User: I have a 92-residue minibinder for the flagellin biosynthesis protein FlgN from Lachnospiraceae. How does it sit on the target?

Target: MGDTTEDDAYVRILRESLEKKVELLKLISKENEVQKRVLIDETSTPDDLQATMDHKDGWVDQISTLDDGFSVIFNKVKPLLTDHKDKYRDEISRMKDLVREITDLTATIRKQEQENYKLLDQKFTGIRQQVKKIRKSQSAVSKYYKTMNGEYDSQFLDKSK

Starting design: MKEELKNIRNIIRFLLRAAQYALKRKENPELKEEIKDFAEDMEKVFKELKEIRKAVREAIKEAGGEVDEEEEEEDEEEDEEIEELLKKIKGR

Predicted structure:
Amino acid sequence: MGDTTEDDAYVRILRESLEKKVELLKLISKENEVQKRVLIDETSTPDDLQATMDHKDGWVDQISTLDDGFSVIFNKVKPLLTDHKDKYRDEISRMKDLVREITDLTATIRKQEQENYKLLDQKFTGIRQQVKKIRKSQSAVSKYYKTMNGEYDSQFLDKSK
Amino acid sequence: MKEELKNIRNIIRFLLRAAQYALKRKENPELKEEIKDFAEDMEKVFKELKEIRKAVREAIKEAGGEVDEEEEEEDEEEDEEIEELLKKIKGR
């Protein structure tokens, strides 16, 4: 028995692993757009942001598992594809397309995450201004209450860098 | 005022969660250092927010007002979450 059925199964498993990786990367890319909207939208809640991170962490963990198994399967499949190119022509063409798609998705995800980091930094600047406004309001309220009670307190010094 | 303080705390928690996610990525060491510096700035803002909240509560009590005990417990729970995030980001 020449193990042809087992060889075909390894080639199929490798292709299916690549297809799963594309699916997971697409989910991550879509969630990066959700996260972008959460970071822009001032009405978003911490739970909205947490949900996006939990989803991405789950999909990244699945990709890590696929990547750990990839080398073992690839080492078994590579000589099959090299020695039997005509037999596996359609599988080779499909897997080349999948690798190109993975490369493109990875580049898109890197760009999305860089943009989301910039949005994070912009939000921090906005927080500093809101805290300044709150200090003014709290100081006015504290002065009102302390005037009623005969006390006075100094305001907090607020300096940006 | 209470809603503004809660909103700012929520935004701080957002940003720390995003920073924690960014730290998990095995990338650019320069980005990791920027994220830790960012978290230190956020810690200063958070500590100041806690002091403002404390001052408002004392002013209400001095004027004979009532302070909501359930709200105080909620604030403590959320503060603990933020403090835990800061510990994780700073590499404790």
């Amino acid at each position: 028995m020449g193990d042809t059925t087992e060889d075909d199964a390894y080639v199929r498993i490798l292709r299916e692993s690549l297809e799963k990786k594309v699916e997971l990367l697409k989910l991550i890319s879509k969630e990066n757009e959700v996260q972008k909207r959460v970071l822009i939208d001032e009405t978003s809640t911490p739970d909205d942001l947490q949900a996006t991170m939990d989803h991405k962490d789950g999909w990244v963990d699945q990709i890590s598992t696929l990547d750990d198994g990839f080398s073992v399967i690839f080492n078994k499949v590579k000589p099959l594809l090299t020695d039997h190119k005509d037999k596996y022509r359609d599988e080779i063409s499909r897997m080349k397309d999948l690798v190109r798609e993975i490369t493109d998705l990875t580049a898109t995800i890197r760009k999305q995450e860089q943009e989301n980091y910039k949005l994070l930094d912009q939000k921090f600047t906005g927080i500093r201004q809101q805290v300044k406004k709150i200090r003014k309001s709290q100081s006015a309220v504290s002065k009102y209450y302390k005037t009623m009670n005969g006390e006075y307190d100094s305001q907090f010094l607020d300096k940006s860098k | 005022m209470k809603e503004e303080l809660k909103n700012i705390r929520n935004i701080i928690r957002f940003l720390l969660r995003a920073a924690q996610y960014a730290l998990k990525r095995k990338e650019n060491p320069e980005l990791k250092e920027e994220i830790k510096d960012f978290a230190e700035d956020m810690e200063k803002v958070f500590k100041e927010l806690k002091e403002i909240r404390k001052a408002v509560r004392e002013a209400i009590k001095e004027a004979g007002g009532e302070v909501d005990e359930e709200e105080e417990e909620e604030d403590e729970e959320e503060d603990e979450e933020i403090e835990e995030l800061l510990k994780k980001i700073k590499g404790r």

Advisor: It has no reliably predicted placement. Every structure and binding effect discussed here is computed, not measured.

User: So if I introduce aspartate in place of the binder's Asn7 and methionine in place of its Glu34, does predicted binding go down?

Advisor: No, it holds steady. There is still no settled pose to interpret, and the starting design remains the running best.

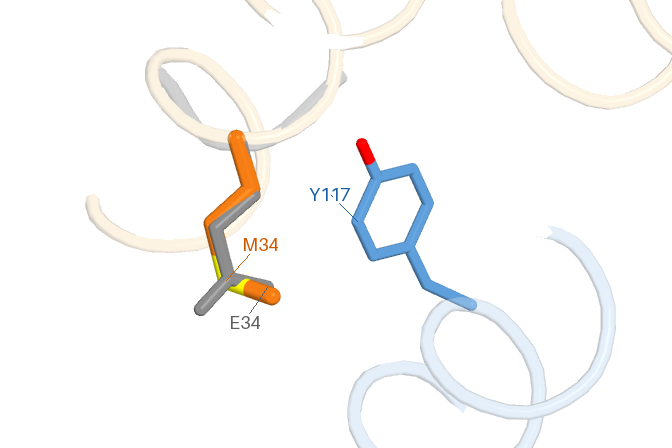
Methionine in place of Glu34 near target Tyr117, with the old side chain gray, the new orange and target residues blue. Dashes in these pictures mark polar contacts in a single prediction; the text goes by what most predictions agree on, which may be fewer bonds.

User: Can leucine in place of Asn10, tryptophan in place of Asp41, methionine in place of Ile52 and tyrosine in place of Ala59 be regarded as beneficial for predicted binding?

Advisor: No, they are detrimental and are dropped. Without a dependable pose, contacts cannot explain why.

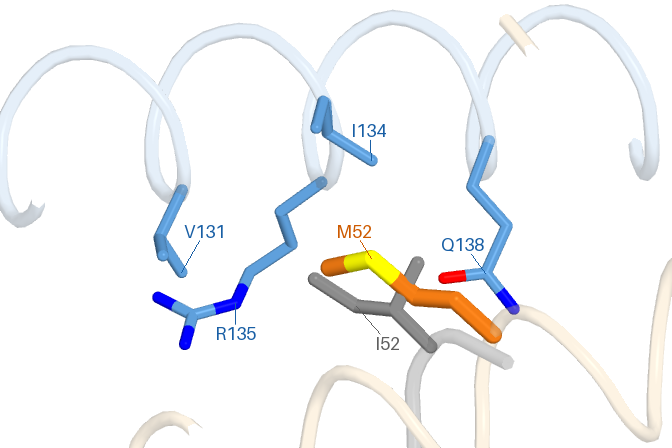
Methionine in place of Ile52, near target Ile134 and Arg135.

User: With phenylalanine in place of Glu27 and glutamine in place of Glu34, is binding predicted to be tighter than for the running best?

Advisor: Yes, tighter, and this becomes the running best. A defined pose appears. Phe27, in the loop between the binder's two helices, rests against target Leu25, Ile28, Ile109 and Glu113, with a backbone hydrogen bond to Arg110. Gln34, in helix 2, meets target Tyr117 through packing and a backbone hydrogen bond. A ring probably suits the largely nonpolar patch better than a carboxylate, though neither mutation is tested alone.

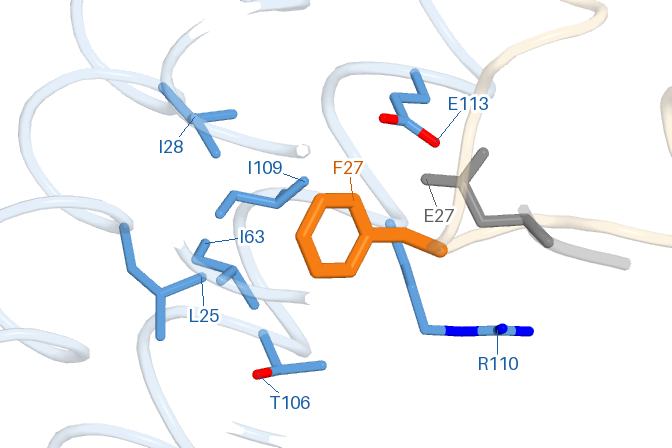
Phenylalanine in place of Glu27, near target Leu25, Ile28 and Ile109.

User: Glu48, in helix 2, touches target Val131 and forms a salt bridge with Arg135. Does tyrosine in place of Glu48 represent a predicted improvement?

Advisor: No, a regression. Tyrosine touches both residues and hydrogen-bonds to Arg135, but that apparently cannot replace the charge pairing. Glu48 stays.

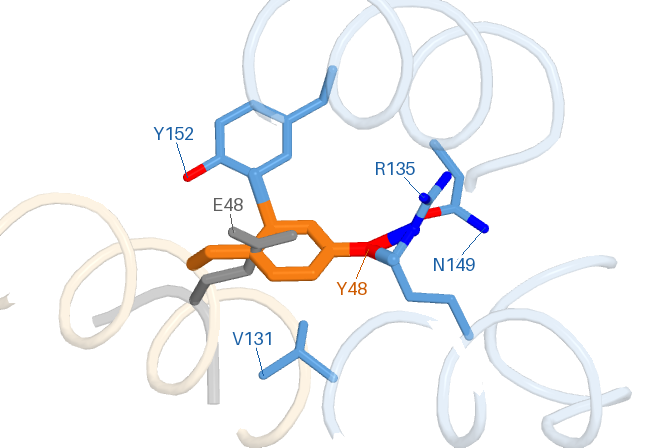
Tyrosine in place of Glu48, near target Val131 and Arg135.

User: Take arginine in place of Gln20, phenylalanine in place of Tyr21, tyrosine in place of Phe27 and arginine in place of Glu48. In helix 1, Gln20 has no steady partner, while Tyr21 touches target Met53 and Lys56. Is the prediction gain, loss or neutral?

Advisor: Loss, and the pose becomes uncertain again. Arg48 may repel target Arg135, and Tyr27's hydroxyl may suit the nonpolar patch poorly, but this round cannot separate the causes.

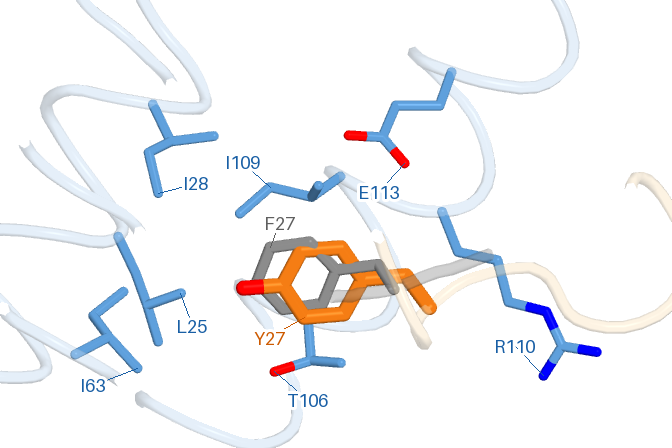
Tyrosine in place of Phe27, near target Leu25, Ile28 and Ile109.

User: Ile11 touches target Ile127, and Val45 lies against target Phe124, Arg128 and Val131. Suppose someone swaps in leucine in place of Ile11 and glycine in place of Val45. Is that a predicted upgrade?

Advisor: No, a downgrade. Leu11 keeps its contact, but Gly45 only grazes target Val131. Glycine probably leaves a gap and may also loosen helix 2.

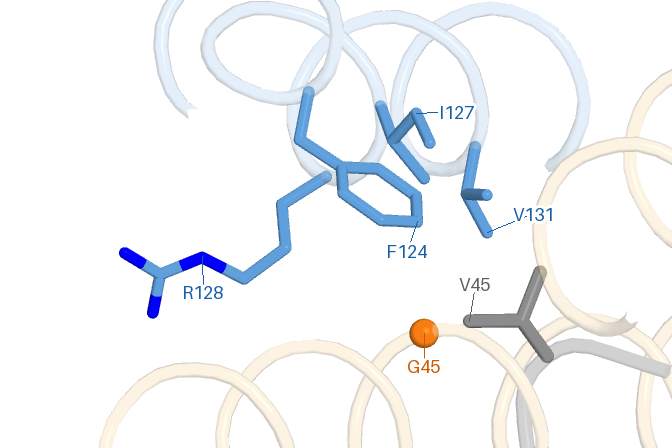
Glycine in place of Val45, near target Phe124, Arg128 and Val131.

User: Ala18 touches target Leu49 and Leu120, and Ala55 touches target Gln138. If I introduce valine in place of Ala18 and threonine in place of Ala55, does modelled binding go down?

Advisor: No, it holds steady. The larger side chains simply meet the same partners, and neither is carried forward.

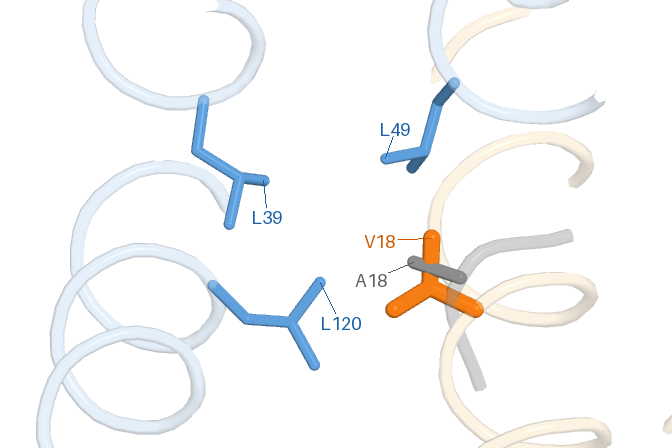
Valine in place of Ala18, near target Leu49 and Leu120.

User: Arg13 has no lasting contact, while Glu48 pairs with target Arg135. Can leucine in place of Arg13 and phenylalanine in place of Glu48 be regarded as beneficial?

Advisor: No, they are predicted to be detrimental. Leu13 finds no partner, and Phe48 lies against target Val131 and Arg135 without the salt bridge, again the likely cost.

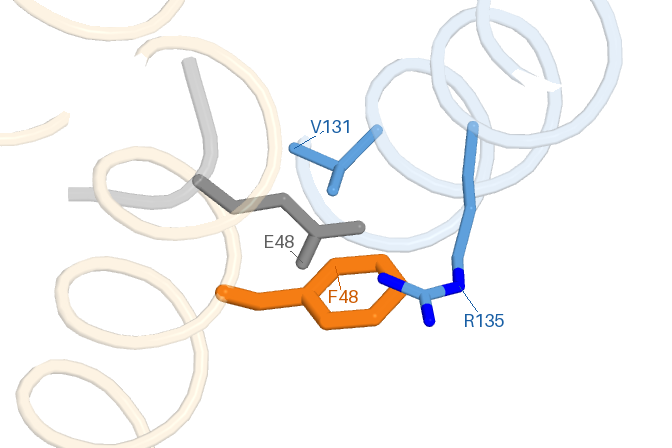
Phenylalanine in place of Glu48, near target Val131 and Arg135.

User: Asp41, in helix 2, rests on target Phe124. With lysine in place of Asp41, is binding expected to be tighter?

Advisor: Yes, tighter, and Lys41 joins the running best. It still touches Phe124 and adds a salt bridge to target Asp121, which binder Phe38 now also contacts. Lysine probably fits because it offers both a hydrocarbon stem for the ring and a positive tip for the acid.

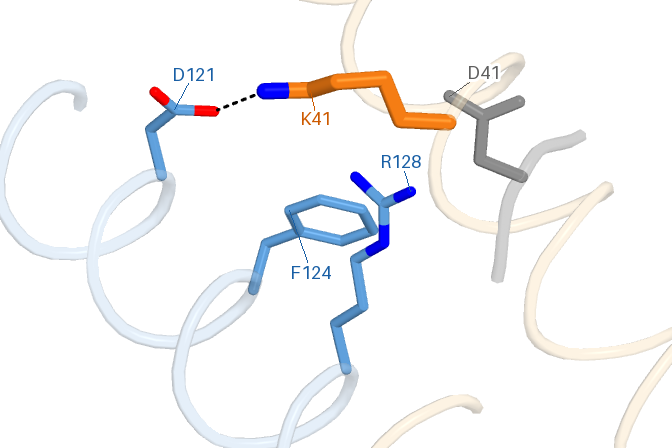
Lysine in place of Asp41, near target Asp121 and Phe124.

User: Ala55 still touches target Gln138. Does glutamate in place of Ala55 represent an improvement?

Advisor: No, predicted binding is neither better nor worse, so Ala55 stays. Glutamate trades that contact for a salt bridge to target Arg135, perhaps adding little because binder Glu48 already pairs there.

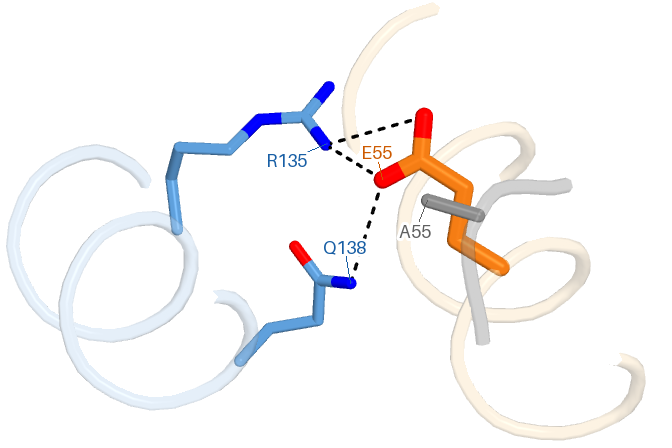
Glutamate in place of Ala55, near target Arg135 and Gln138.

User: Glu62 sits near the like-charged target Glu151, and Ala63 touches target Tyr145. Label isoleucine in place of Phe27, leucine in place of Glu48, leucine in place of Glu62 and lysine in place of Ala63 as predicted gain, loss or neutral.

Advisor: A large loss. Ile27 retains only target Ile109, and Leu48 forfeits the salt bridge. Leu62 removes the charge clash and Lys63 keeps its contact, so positions 27 and 48 are the likelier causes.

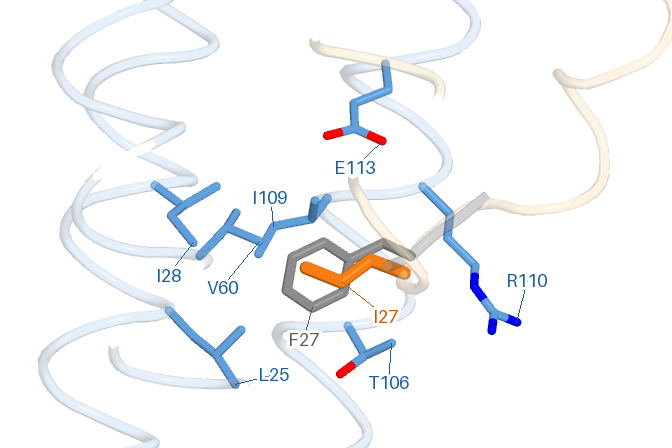
Isoleucine in place of Phe27, near target Leu25, Ile28 and Ile109.

User: On the target, Leu31 touches Glu113 and Tyr117, Leu49 grazes Val131, and Ile52 meets Ile134, Arg135 and Gln138. Suppose the binder gets phenylalanine in place of Leu31, alanine in place of Leu49, phenylalanine in place of Ile52 and alanine in place of Glu62. Is that an upgrade?

Advisor: No, a large predicted downgrade. Phe31 adds target Gln114, but Phe52 keeps only Ile134, Ala49 loses contact and Ala62 merely brushes target Asn149. Poorer packing along helix 2 may be responsible.

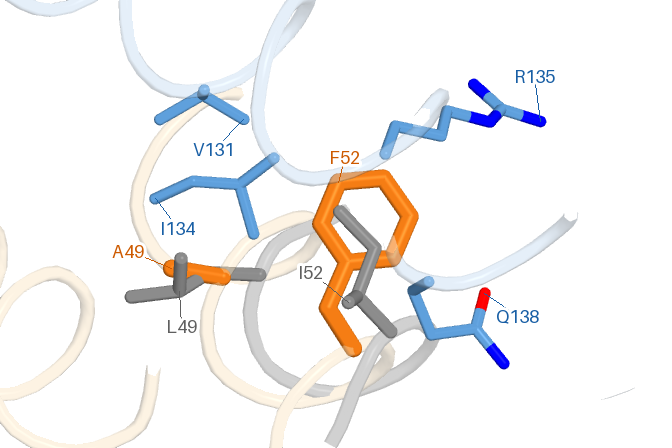
Phenylalanine in place of Ile52 and alanine in place of Leu49, near target Val131 and Ile134.

User: Ile11 touches target Ile127. Tyr21 now touches target Met53 and hydrogen-bonds to Gln50, while Arg25 pairs with target Glu113 but sits near Lys56. If I introduce tryptophan in place of Ile11, phenylalanine in place of Tyr21, lysine in place of Arg25 and glutamate in place of Ala55, does predicted binding go down?

Advisor: No, it goes up, and all four enter the running best. Trp11 spans target Ser44, Thr45, Pro46, Leu49, Lys123 and Ile127. Phe21 nestles among target Ile28, Met53, Lys56, Asp57, Val60 and Glu113. Lys25 touches target Val60 and pairs with Asp67, while Glu55 pairs with target Arg135. Broader aromatic packing and relief of charge repulsion plausibly help, though no single mutation can be credited.

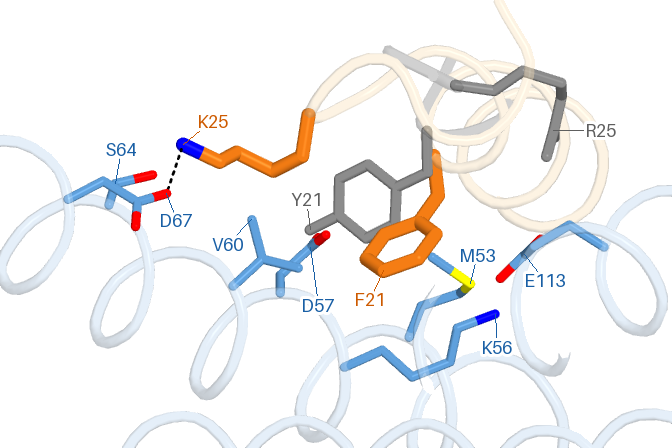
Phenylalanine in place of Tyr21 and lysine in place of Arg25, near target Met53, Val60 and Asp67.

User: Asn10 touches target Pro46, Asn28 and Glu30 both make polar links to target Arg110 and Gln114, and Gln34 meets target Tyr117. Are lysine in place of Asn10, threonine in place of Asn28, aspartate in place of Glu30 and isoleucine in place of Gln34 beneficial?

Advisor: No, they are computed to be detrimental. Lys10 gains a salt bridge to target Asp47 and Ile34 keeps its contacts, but Thr28 loses both hydrogen bonds and Asp30 disengages. These two probably lack the reach to sustain the polar network.

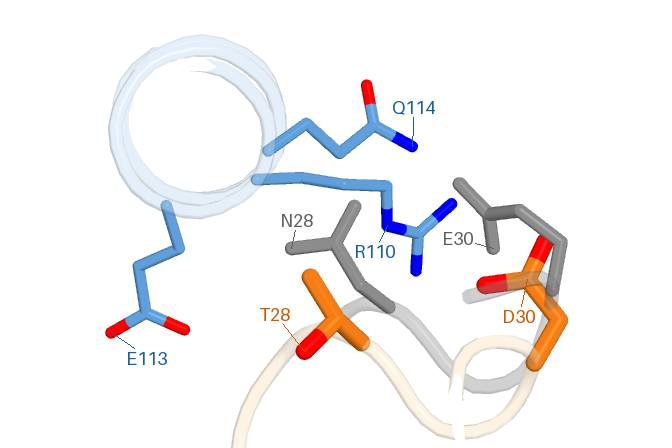
Threonine in place of Asn28 and aspartate in place of Glu30, near target Arg110 and Gln114.

User: Val56 only skims target Gln138. With isoleucine in place of Val56, is modelled binding tighter than for the running best?

Advisor: No, it is essentially unchanged, and valine stays. Isoleucine skims the same residue, suggesting that an extra carbon offers little at this edge.

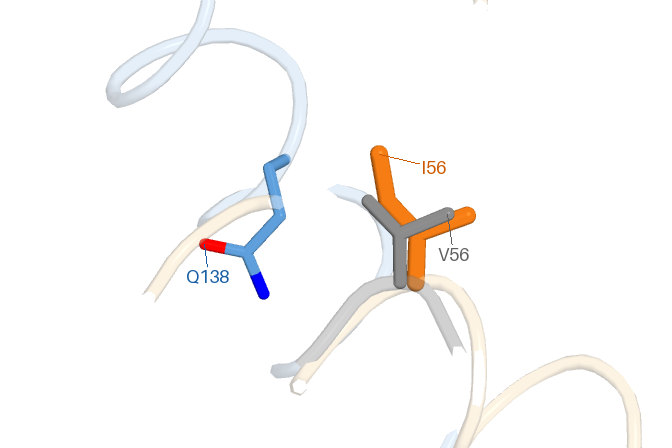
Isoleucine in place of Val56, near target Gln138.

User: Phe14 lies on target Pro46, Leu49 and Gln50, Ile35 on target Tyr117, and Ile52 on target Ile134 and Arg135. Do arginine in place of Phe14, leucine in place of Ile35 and phenylalanine in place of both Glu48 and Ile52 represent an improvement?

Advisor: No, a large predicted regression. Arg14 and Leu35 keep their partners, and Arg14 even pairs with target Asp47. However, Phe48 loses the salt bridge and scarcely reaches target Arg135, which Phe52 exchanges for Gln138. Losing hold of that arginine may explain part of the drop.

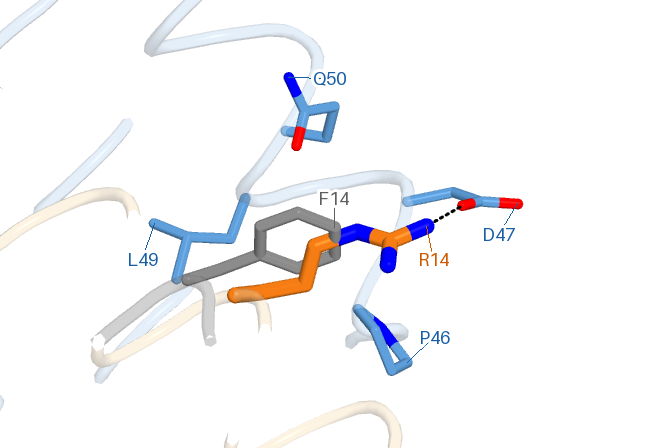
Arginine in place of Phe14, near target Pro46, Asp47 and Leu49.

User: Ile8, in helix 1, touches target Val131. Label valine in place of Ile8 as predicted gain, loss or neutral.

Advisor: Loss. Valine touches target Gln130 instead, so isoleucine's extra carbon probably supplies the reach to the nonpolar partner.

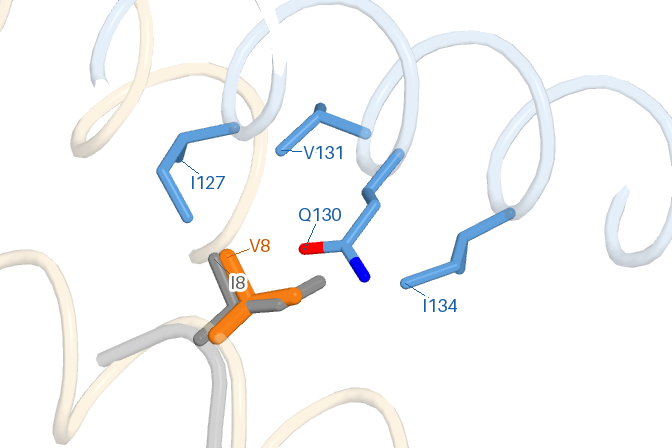
Valine in place of Ile8, near target Gln130 and Val131.

User: Lys25 and Lys41 pair with target Asp67 and Asp121, while Phe14 and Ile52 sit as before. Suppose someone swaps in leucine in place of both Phe14 and Ile52, arginine in place of Lys25 and aspartate in place of Lys41. Is that an upgrade?

Advisor: No, a predicted downgrade. The leucines retain the old contacts and Arg25 switches to target Asp61, but Asp41 loses its salt bridge. That reversal is a likely contributor, since Lys41 helps on its own.

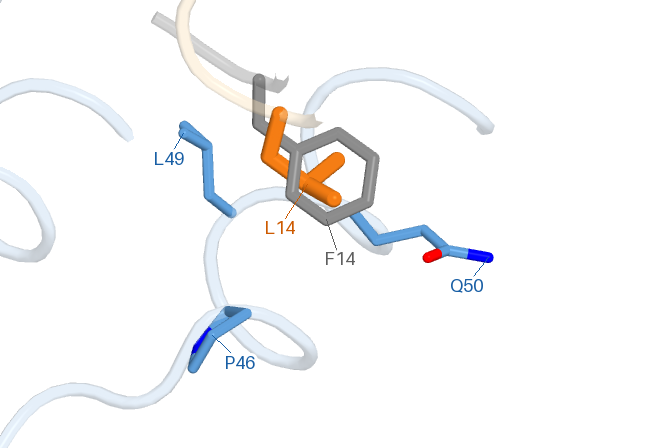
Leucine in place of Phe14, near target Pro46, Leu49 and Gln50.

User: Which design is best overall?

Advisor: The one carrying Trp11, Phe21, Lys25, Phe27, Gln34, Lys41 and Glu55. It is predicted to bind far better than the start, with a confidently modelled interface.

Final design: MKEELKNIRNWIRFLLRAAQFALKKKFNPELKEQIKDFAEKMEKVFKELKEIRKEVREAIKEAGGEVDEEEEEEDEEEDEEIEELLKKIKGR

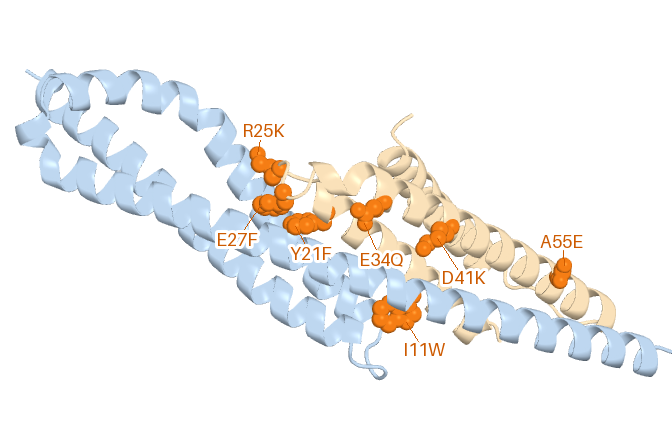
The final complex, with the target pale blue, the binder pale orange and side chains that differ from the start as orange spheres.

User: What does this target want from a binder?

Advisor: The predictions favor aromatic rings on its nonpolar patches: Phe27 against target Leu25 and Ile109, Phe21 against Met53 and Val60, and Trp11 between Pro46 and Ile127, although each arrives alongside other mutations. They also favor keeping Ile8, Phe14, Val45 and Ile52 for nonpolar packing.

Around those, they favor matched polar groups: Lys41 for target Asp121, Glu48 for target Arg135 and, less certainly, Lys25 for target Asp67, with Asn28 and Glu30 for target Arg110 and Gln114. Single mutations give the clearest support for Ile8, Lys41 and Glu48.

They disfavor shortening binder positions 8, 30 or 45, removing the acid at 48, replacing Phe27 or putting phenylalanine at 52. Extra bulk at 18, 55 or 56 appears to offer little, and a new salt bridge alone does not guarantee better predicted binding.